# Fitting a minibinder to a single-stranded DNA-binding protein

Let us begin with the surface to be covered: a set of strands and adjoining loops on the single-stranded DNA-binding protein of Microbacterium, where tryptophans lie among small polar and charged side chains. All the structures and outcomes that follow were predicted by computation, and none was measured in the laboratory.

Here is the target: MTDTITVAGTIATEPRLERTPTGVSVLKFRLASNLRKRDARTGEWVDLSTNWYAVSAYRRLAENAAQSLRKGTSVVVHGRLRIRDWESKDGQRGTSADLEADLLGSDLRFGTSVYTKNIRAVEPPREATPRHEPADDSPQRGAESGAADDWAAVGVGAGQTPF

And here is the starting binder, 82 residues long: DPALEQELKDMAEFMADQFVRRYGPGVDKQAAFDYFFAQFQAIGPEGPGFDDPEANMPEFKNAEDANRFFEREARERARRRQ

The predicted pose of the binder on its target:
């Protein structure tokens, strides 16, 4: 039904966290993926071209990514791809790509990250998160309970159910 | 729209940095930035080819070759403003 793709690249624009008219969190940024090849003569990597993707993410993924990723972060995006052909008035042609992220993560080939597991959130009545970005956020304040993850947290603390 | 303008600047900066990586520190980074920023502004985020900024650029042999291209384009832009 919808094409899926995995793209590794660099976040080239500051991610913006906004809300849709229906109140859903959305994060948007431009992703640049460089095509490189190894020059057989010199053994050096040579950059050839750059593919651009208009990336969007929604809901909890958008909110977590907004706190985790910045312009300049190397990332891997897995999601649904839509290709658009274009032609300018001058007869120039090419393609454009929209990528709706299902999964987003830092590309650990190029840096480190600290992971903080979500706790079960209070209902979010607030507007979109501000543009200022905290650095990669600290680990969750040590609560690390699985209690906010899922069904298992309903009405009980972590660890009360055997499975 | 200040957010849009910043987005275009970020993309242009990325492309200018990319050209320095490809062709070396001899690339006139400001000229490259000015070229891409002008291209992104002219096309607009919904325009054809906005996400394909190199589609119609020639291949460059080295930094000097790229710089000549950027300078030619700068002269062309200046002429169009008249």
């Amino acid at each position: 039904m919808t094409d899926t793709i995995t793209v590794a690249g660099t976040i080239a624009t500051e991610p913006r966290l906004e809300r849709t008219p229906t109140g859903v969190s959305v994060l948007k940024f431009r992703l640049a993926s460089n095509l490189r090849k190894r020059d057989a003569r010199t053994g050096e990597w040579v950059d050839l071209s750059t593919n651009w993707y208009a990336v969007s993410a929604y809901r909890r993924l958008a909110e977590n990514a907004a706190q985790s990723l910045r312009k300049g972060t190397s990332v891997v995006v897995h999601g649904r791809l839509r290709i658009r052909d274009w032609e300018s008035k001058d007869g120039q042609r090419g393609t454009s790509a929209d990528l709706e992220a299902d999964l987003l993560g830092s590309d650990l080939r190029f840096g480190t990250s600290v992971y903080t597991k979500n706790i079960r959130a209070v209902e979010p009545p607030r507007e979109a998160t501000p543009r200022h970005e905290p650095a990669d956020d600290s680990p969750q304040r040590g609560a690390e309970s699985g209690a906010a993850d899922d069904w298992a947290a309903v009405g009980v603390g972590a660890g009360q159910t055997p499975f | 729209d200040p957010a849009l303008e910043q987005e275009l600047k970020d993309m242009a900066e990325f492309m200018a940095d990319q050209f320095v990586r490809r062709y070396g520190p001899g690339v006139d980074k400001q000229a490259a930035f000015d070229y891409f920023f002008a291209q992104f502004q002219a096309i607009g985020p919904e325009g054809p080819g906005f996400d394909d900024p190199e589609a119609n650029m020639p291949e460059f042999k080295n930094a000097e070759d790229a710089n000549r291209f950027f300078e030619r384009e700068a002269r062309e832009r200046a002429r169009r403003r008249q």

The binder's first helix laid Met11, Phe14 and Met15 against target Trp52, while a long binder loop reached across to target Trp86. Each variant was built on the best design so far, which I will call the current lead.

## The loop between the target's tryptophans

Versus the starting design, the Phe50→Arg + Asp51→Asn variant was predicted to be the stronger binder. In the loop, Phe50 had rested against target Arg30 and Asp51 had formed a salt bridge with it. Now the binder shifted: Arg50 made only glancing contacts, while the backbone of Asn51 hydrogen-bonded to those of target Trp52 and Thr95. That pairing may explain the gain, though neither substitution was isolated. Both were carried forward.

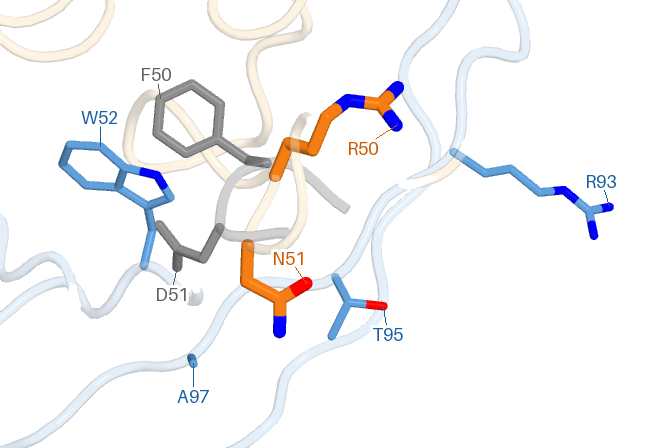
Phe50→Arg + Asp51→Asn near target Trp52, Arg93 and Thr95, with the old binder overlaid on the new pose, old side chains gray, new ones orange and target residues blue. Each close-up shows one of several predicted models, with close polar atoms joined by dashes; the discussion ignores those that don't recur across predictions.

Pro45→Ile + Pro48→Glu left predicted binding about as tight as the current lead's. Within the loop, Ile45 just reached target Lys89. Pro48 had grazed target Arg30, whereas Glu48 lay against target Arg84 but also near target Asp98, so attraction and repulsion may have cancelled. The lead was unchanged.

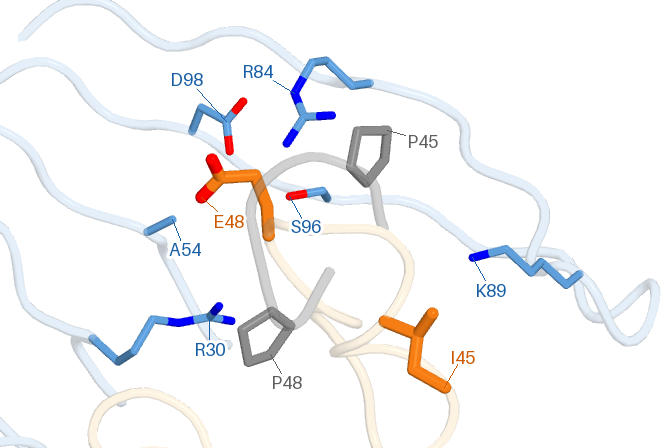
Pro45→Ile + Pro48→Glu near target Arg30, Arg84, Lys89 and Asp98, with the old binder overlaid on the new pose.

When Pro48→Ala was applied, predicted binding went up. Alanine exchanged proline's faint contact with target Arg30 for a seat against target Trp86, and binder Arg50 gained a hydrogen bond to the backbone of target Arg93. Removing the rigid ring perhaps let the loop settle onto the tryptophan. This became the current lead.

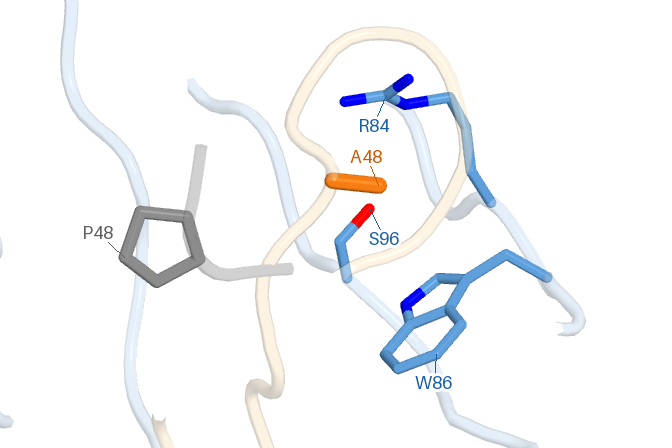
Pro48→Ala near target Arg84, Trp86 and Ser96, with the old binder overlaid on the new pose.

Glu54→Gln, applied to this lead, yielded a looser binder in the prediction. The loop's glutamate had leaned on target Ser49 and hydrogen-bonded to the backbone of target Thr50; glutamine hardly reached either. Binder Arg22 also lost contacts with those residues, although new hydrogen bonds formed nearby. A carboxylate may be the better acceptor here, and Glu54 stayed.

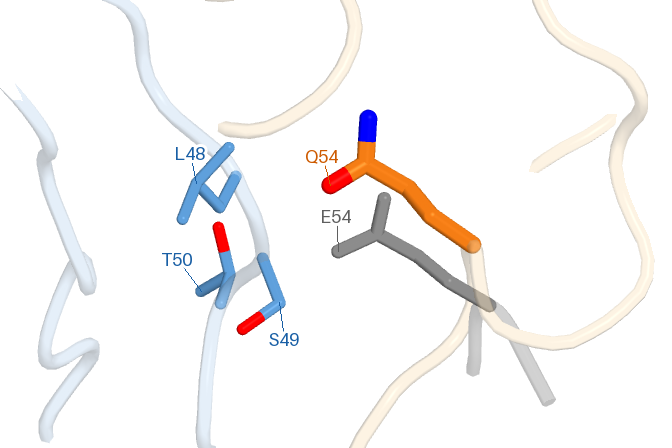
Glu54→Gln beside target Leu48, Ser49 and Thr50.

## The rim around target Trp86

Gln41→Arg + Ala42→Lys made the binder, as modelled, neither tighter nor looser than the current lead. Position 41, in the second helix, had no lasting contact either way. In the loop, Lys42 lay against target Gln92 where alanine had met target Trp86, apparently an even trade. Neither was kept.

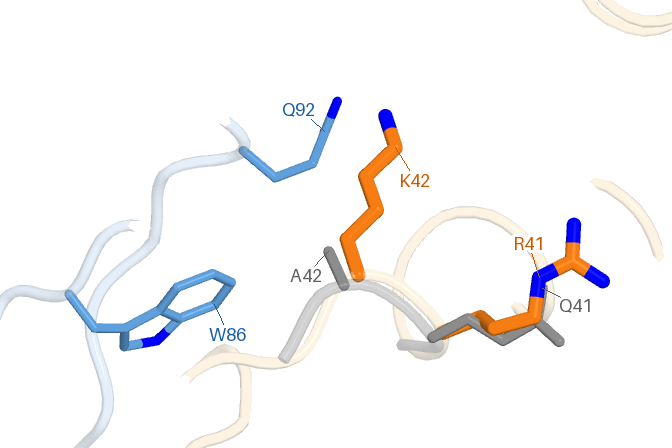
Gln41→Arg + Ala42→Lys, shown with target Trp86 and Gln92.

As a variant of the current lead, Ile43→Phe was predicted to be a weaker binder. Isoleucine had only brushed target Trp86 and Ser88, and the ring made fuller contact with target Trp86 and Gln92. But further along the binder loop, Arg50 lost its hydrogen bond and Asn51 came away from target Ser96 and Ala97. The extra bulk may have displaced the loop, and it was dropped.

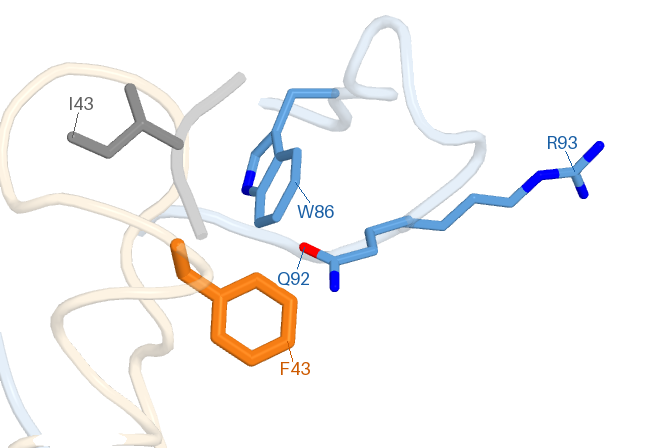
Ile43→Phe near target Trp86, Gln92 and Arg93.

Versus the current lead, the Gly44→Thr + Gly49→Val variant was computed to bind about equally well. Thr44 firmed up a marginal loop contact with target Trp86, but Val49 gave up glycine's backbone hydrogen bond to that residue. Binder Glu46 also lost its salt bridge to target Arg84. Gains and losses seemingly balanced, and the lead stood.

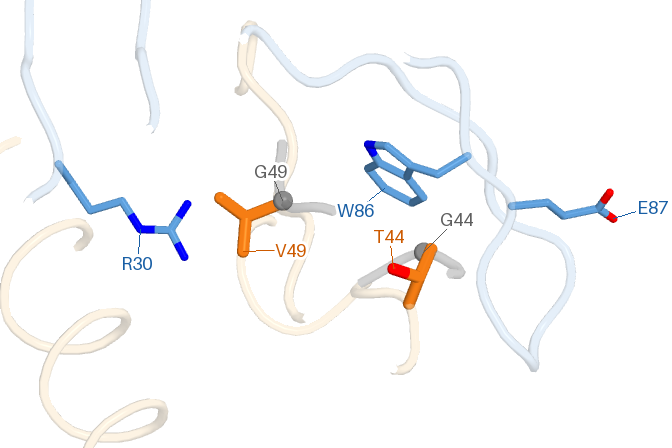
Gly44→Thr + Gly49→Val near target Arg30, Trp86 and Glu87.

## Where helices and loop meet target Trp52

Asp10→Thr + Phe40→His + Asn51→Tyr left the binder with far weaker predicted binding, and no reliable placement on the target. In the lead, Asp10 in the first helix had paired with target Lys71, Phe40 in the second had covered target Trp52, and Asn51 had fitted closely against the strands. Lost charge, added polarity or crowding could each have mattered. The variant was discarded.

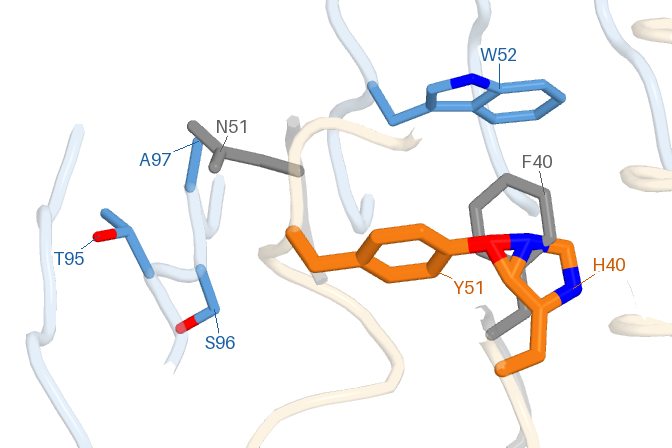
Phe40→His + Asn51→Tyr, laid onto the earlier pose, near target Trp52, Thr95, Ser96 and Ala97.

When Gln39→Glu + Ala42→Lys was applied, predicted binding stayed flat. Position 39, in the second helix, never steadily engaged the target. Lys42 again swapped target Trp86 for Gln92, while binder Pro45 picked up contact with the tryptophan, perhaps compensating. The pair was not kept.

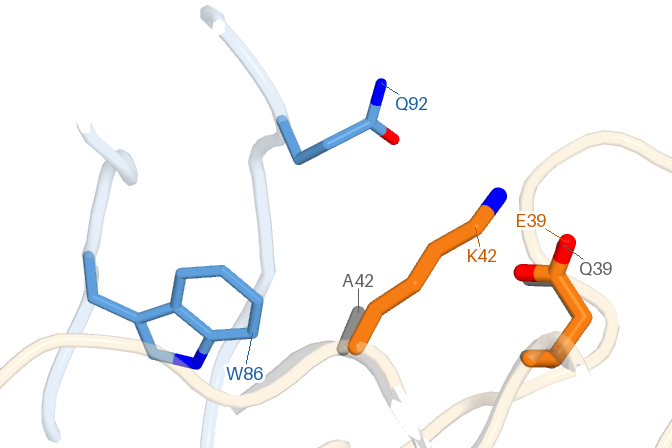
Gln39→Glu + Ala42→Lys, shown with target Trp86 and Gln92.

Asp10→Asn + Met15→Asn + Arg50→Leu, applied to the lead, yielded a far looser predicted binder. With no trustworthy pose, I can only tell you what the old residues had done. Asp10 had supplied the salt bridge to target Lys71, Met15 had nestled against target Thr50 and Trp52, and Arg50 had tied the loop to the backbone of target Arg93. Any of these losses might have contributed, and the lead was retained.

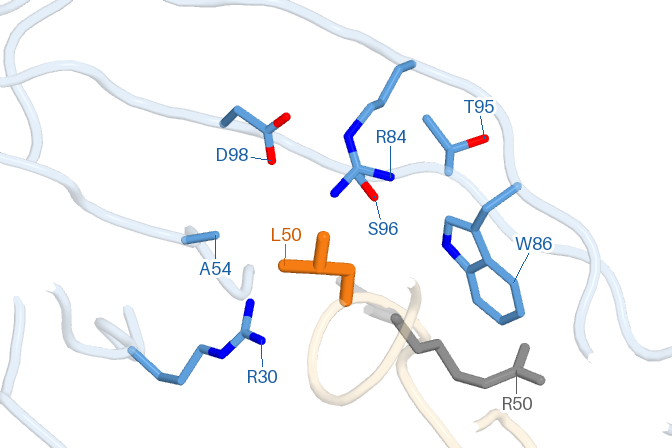
Arg50→Leu, shown with target Arg30, Arg84, Trp86 and Thr95.

Asn51→Pro + Glu54→Phe + Asn67→Phe made the binder, as modelled, much looser than the current lead. The pose moved, and Pro51 merely skimmed target Trp52. Proline has no backbone amide hydrogen, which plausibly explains why the loop's pairing with the strands vanished. Phe54 still touched target Ser49 but lacked glutamate's hydrogen bond, while position 67, in the third helix, remained outside the interface. None was carried forward.

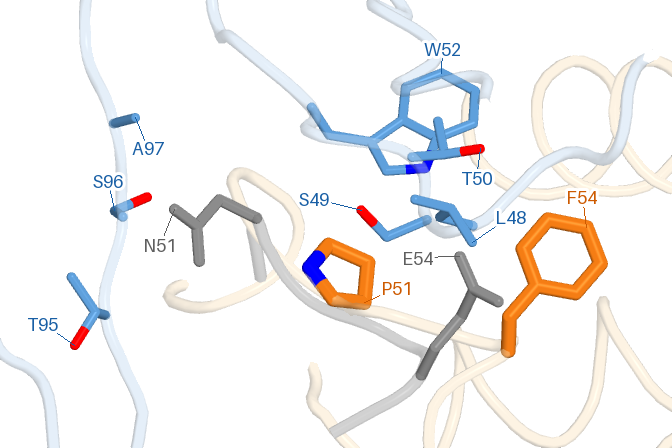
Asn51→Pro + Glu54→Phe near target Ser49, Thr50, Trp52 and Thr95.

## The first helix and the loop alongside it

As a variant of the current lead, Ala3→Asp was expected to be about as effective a binder. At the start of the first helix, alanine had scarcely reached target Arg16, and aspartate formed no stable contact despite its complementary charge. Ala3 stayed.

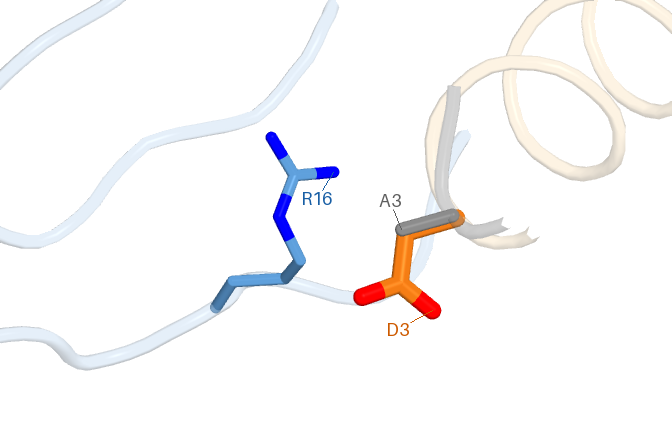
Ala3→Asp, shown with target Arg16.

Versus the current lead, the Asn51→Gln variant was predicted to be a similarly good binder. Glutamine no longer pressed against target Trp52, but kept the backbone hydrogen bonds to target Trp52 and Thr95. This suggests that the loop's main chain mattered more than the exact length of the amide side chain. The lead kept asparagine.

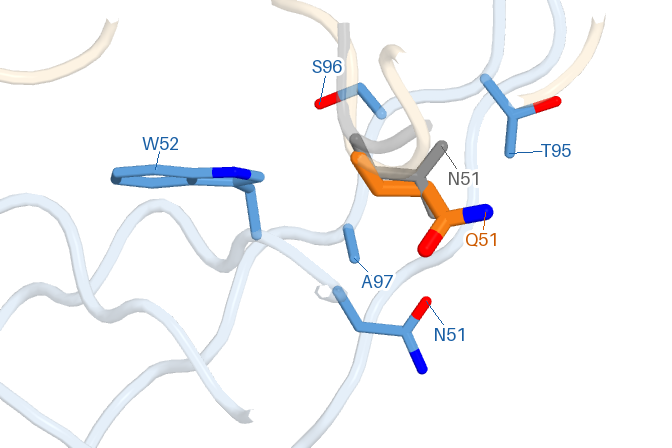
Binder Asn51→Gln beside the target's own Asn51, Trp52, Thr95, Ser96 and Ala97.

Lys9→Arg + Gln39→Glu + Gly49→Ala left the binder holding the target more tightly, by prediction. Helical positions 9 and 39 had no persistent contacts before or after. Ala49 lost glycine's backbone hydrogen bond to target Trp86, but its loop neighbors gained: the Gly47 backbone bonded to target Arg30, and Arg50 settled against target Trp86. A subtly reshaped loop is plausible, although the contacts cannot tell us which substitution was responsible. All three entered the current lead.

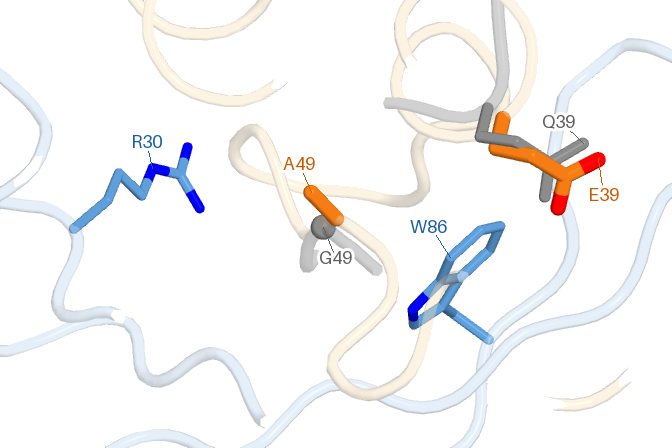
Gln39→Glu + Gly49→Ala, shown with target Arg30 and Trp86.

When Gln18→Arg + Asn51→Gln was applied, computed binding held roughly level. In the first helix, Arg18 turned glutamine's fleeting contacts into packing against target Asn34 and a salt bridge with target Asp47. However, binder Arg22 lost its hold on target Ser49 and Thr50, possibly offsetting that gain. Gln51 again preserved the backbone pairing. Neither substitution was adopted.

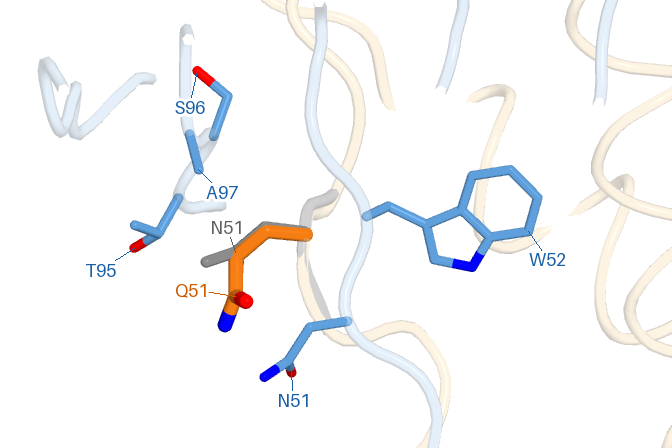
Binder Asn51→Gln near target Trp52, Thr95, Ser96 and Ala97.

## The interface as a whole

The best design carried Lys9→Arg + Gln39→Glu + Pro48→Ala + Gly49→Ala + Phe50→Arg + Asp51→Asn. It was predicted to bind far better than the start, with a confidently modelled interface.

Here is its sequence: DPALEQELRDMAEFMADQFVRRYGPGVDKQAAFDYFFAEFQAIGPEGAARNDPEANMPEFKNAEDANRFFEREARERARRRQ

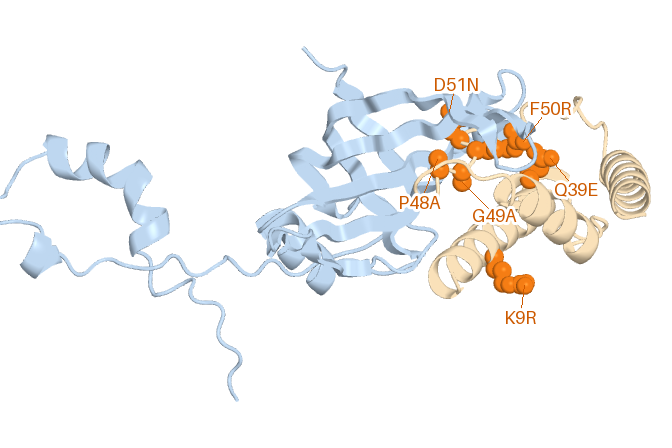
The whole final complex, with the target pale blue, the binder pale orange and side chains that differ from the start as orange spheres.

So what does this target want? The predictions favored a nonpolar cover for target Trp52, supplied by binder Met11, Phe14, Met15, Phe40 and Pro53. Around it sat complementary charges: binder Glu7, Asp10, Arg21 and Glu46 met target Arg30, Lys71, Asp47 and Arg84, respectively, while binder Arg22 hydrogen-bonded to a target strand. None of those binder positions was varied alone.

In the binder loop, the predictions favored a small alanine at 48 against target Trp86, and glutamate at 54 to engage the target backbone. Position 51 accepted either asparagine or glutamine with its main chain paired to the strands. Ala49 and Arg50 belonged to the favored loop too, though each arrived with other substitutions.

They argued against an aromatic ring at 43 and a neutral amide at 54, and most strongly against combinations that disturbed several anchors together, such as the Asp10 salt bridge, the nonpolar cover and the pairing at 51. Extra contacts at the rim brought no predicted benefit when they came at the expense of existing ones.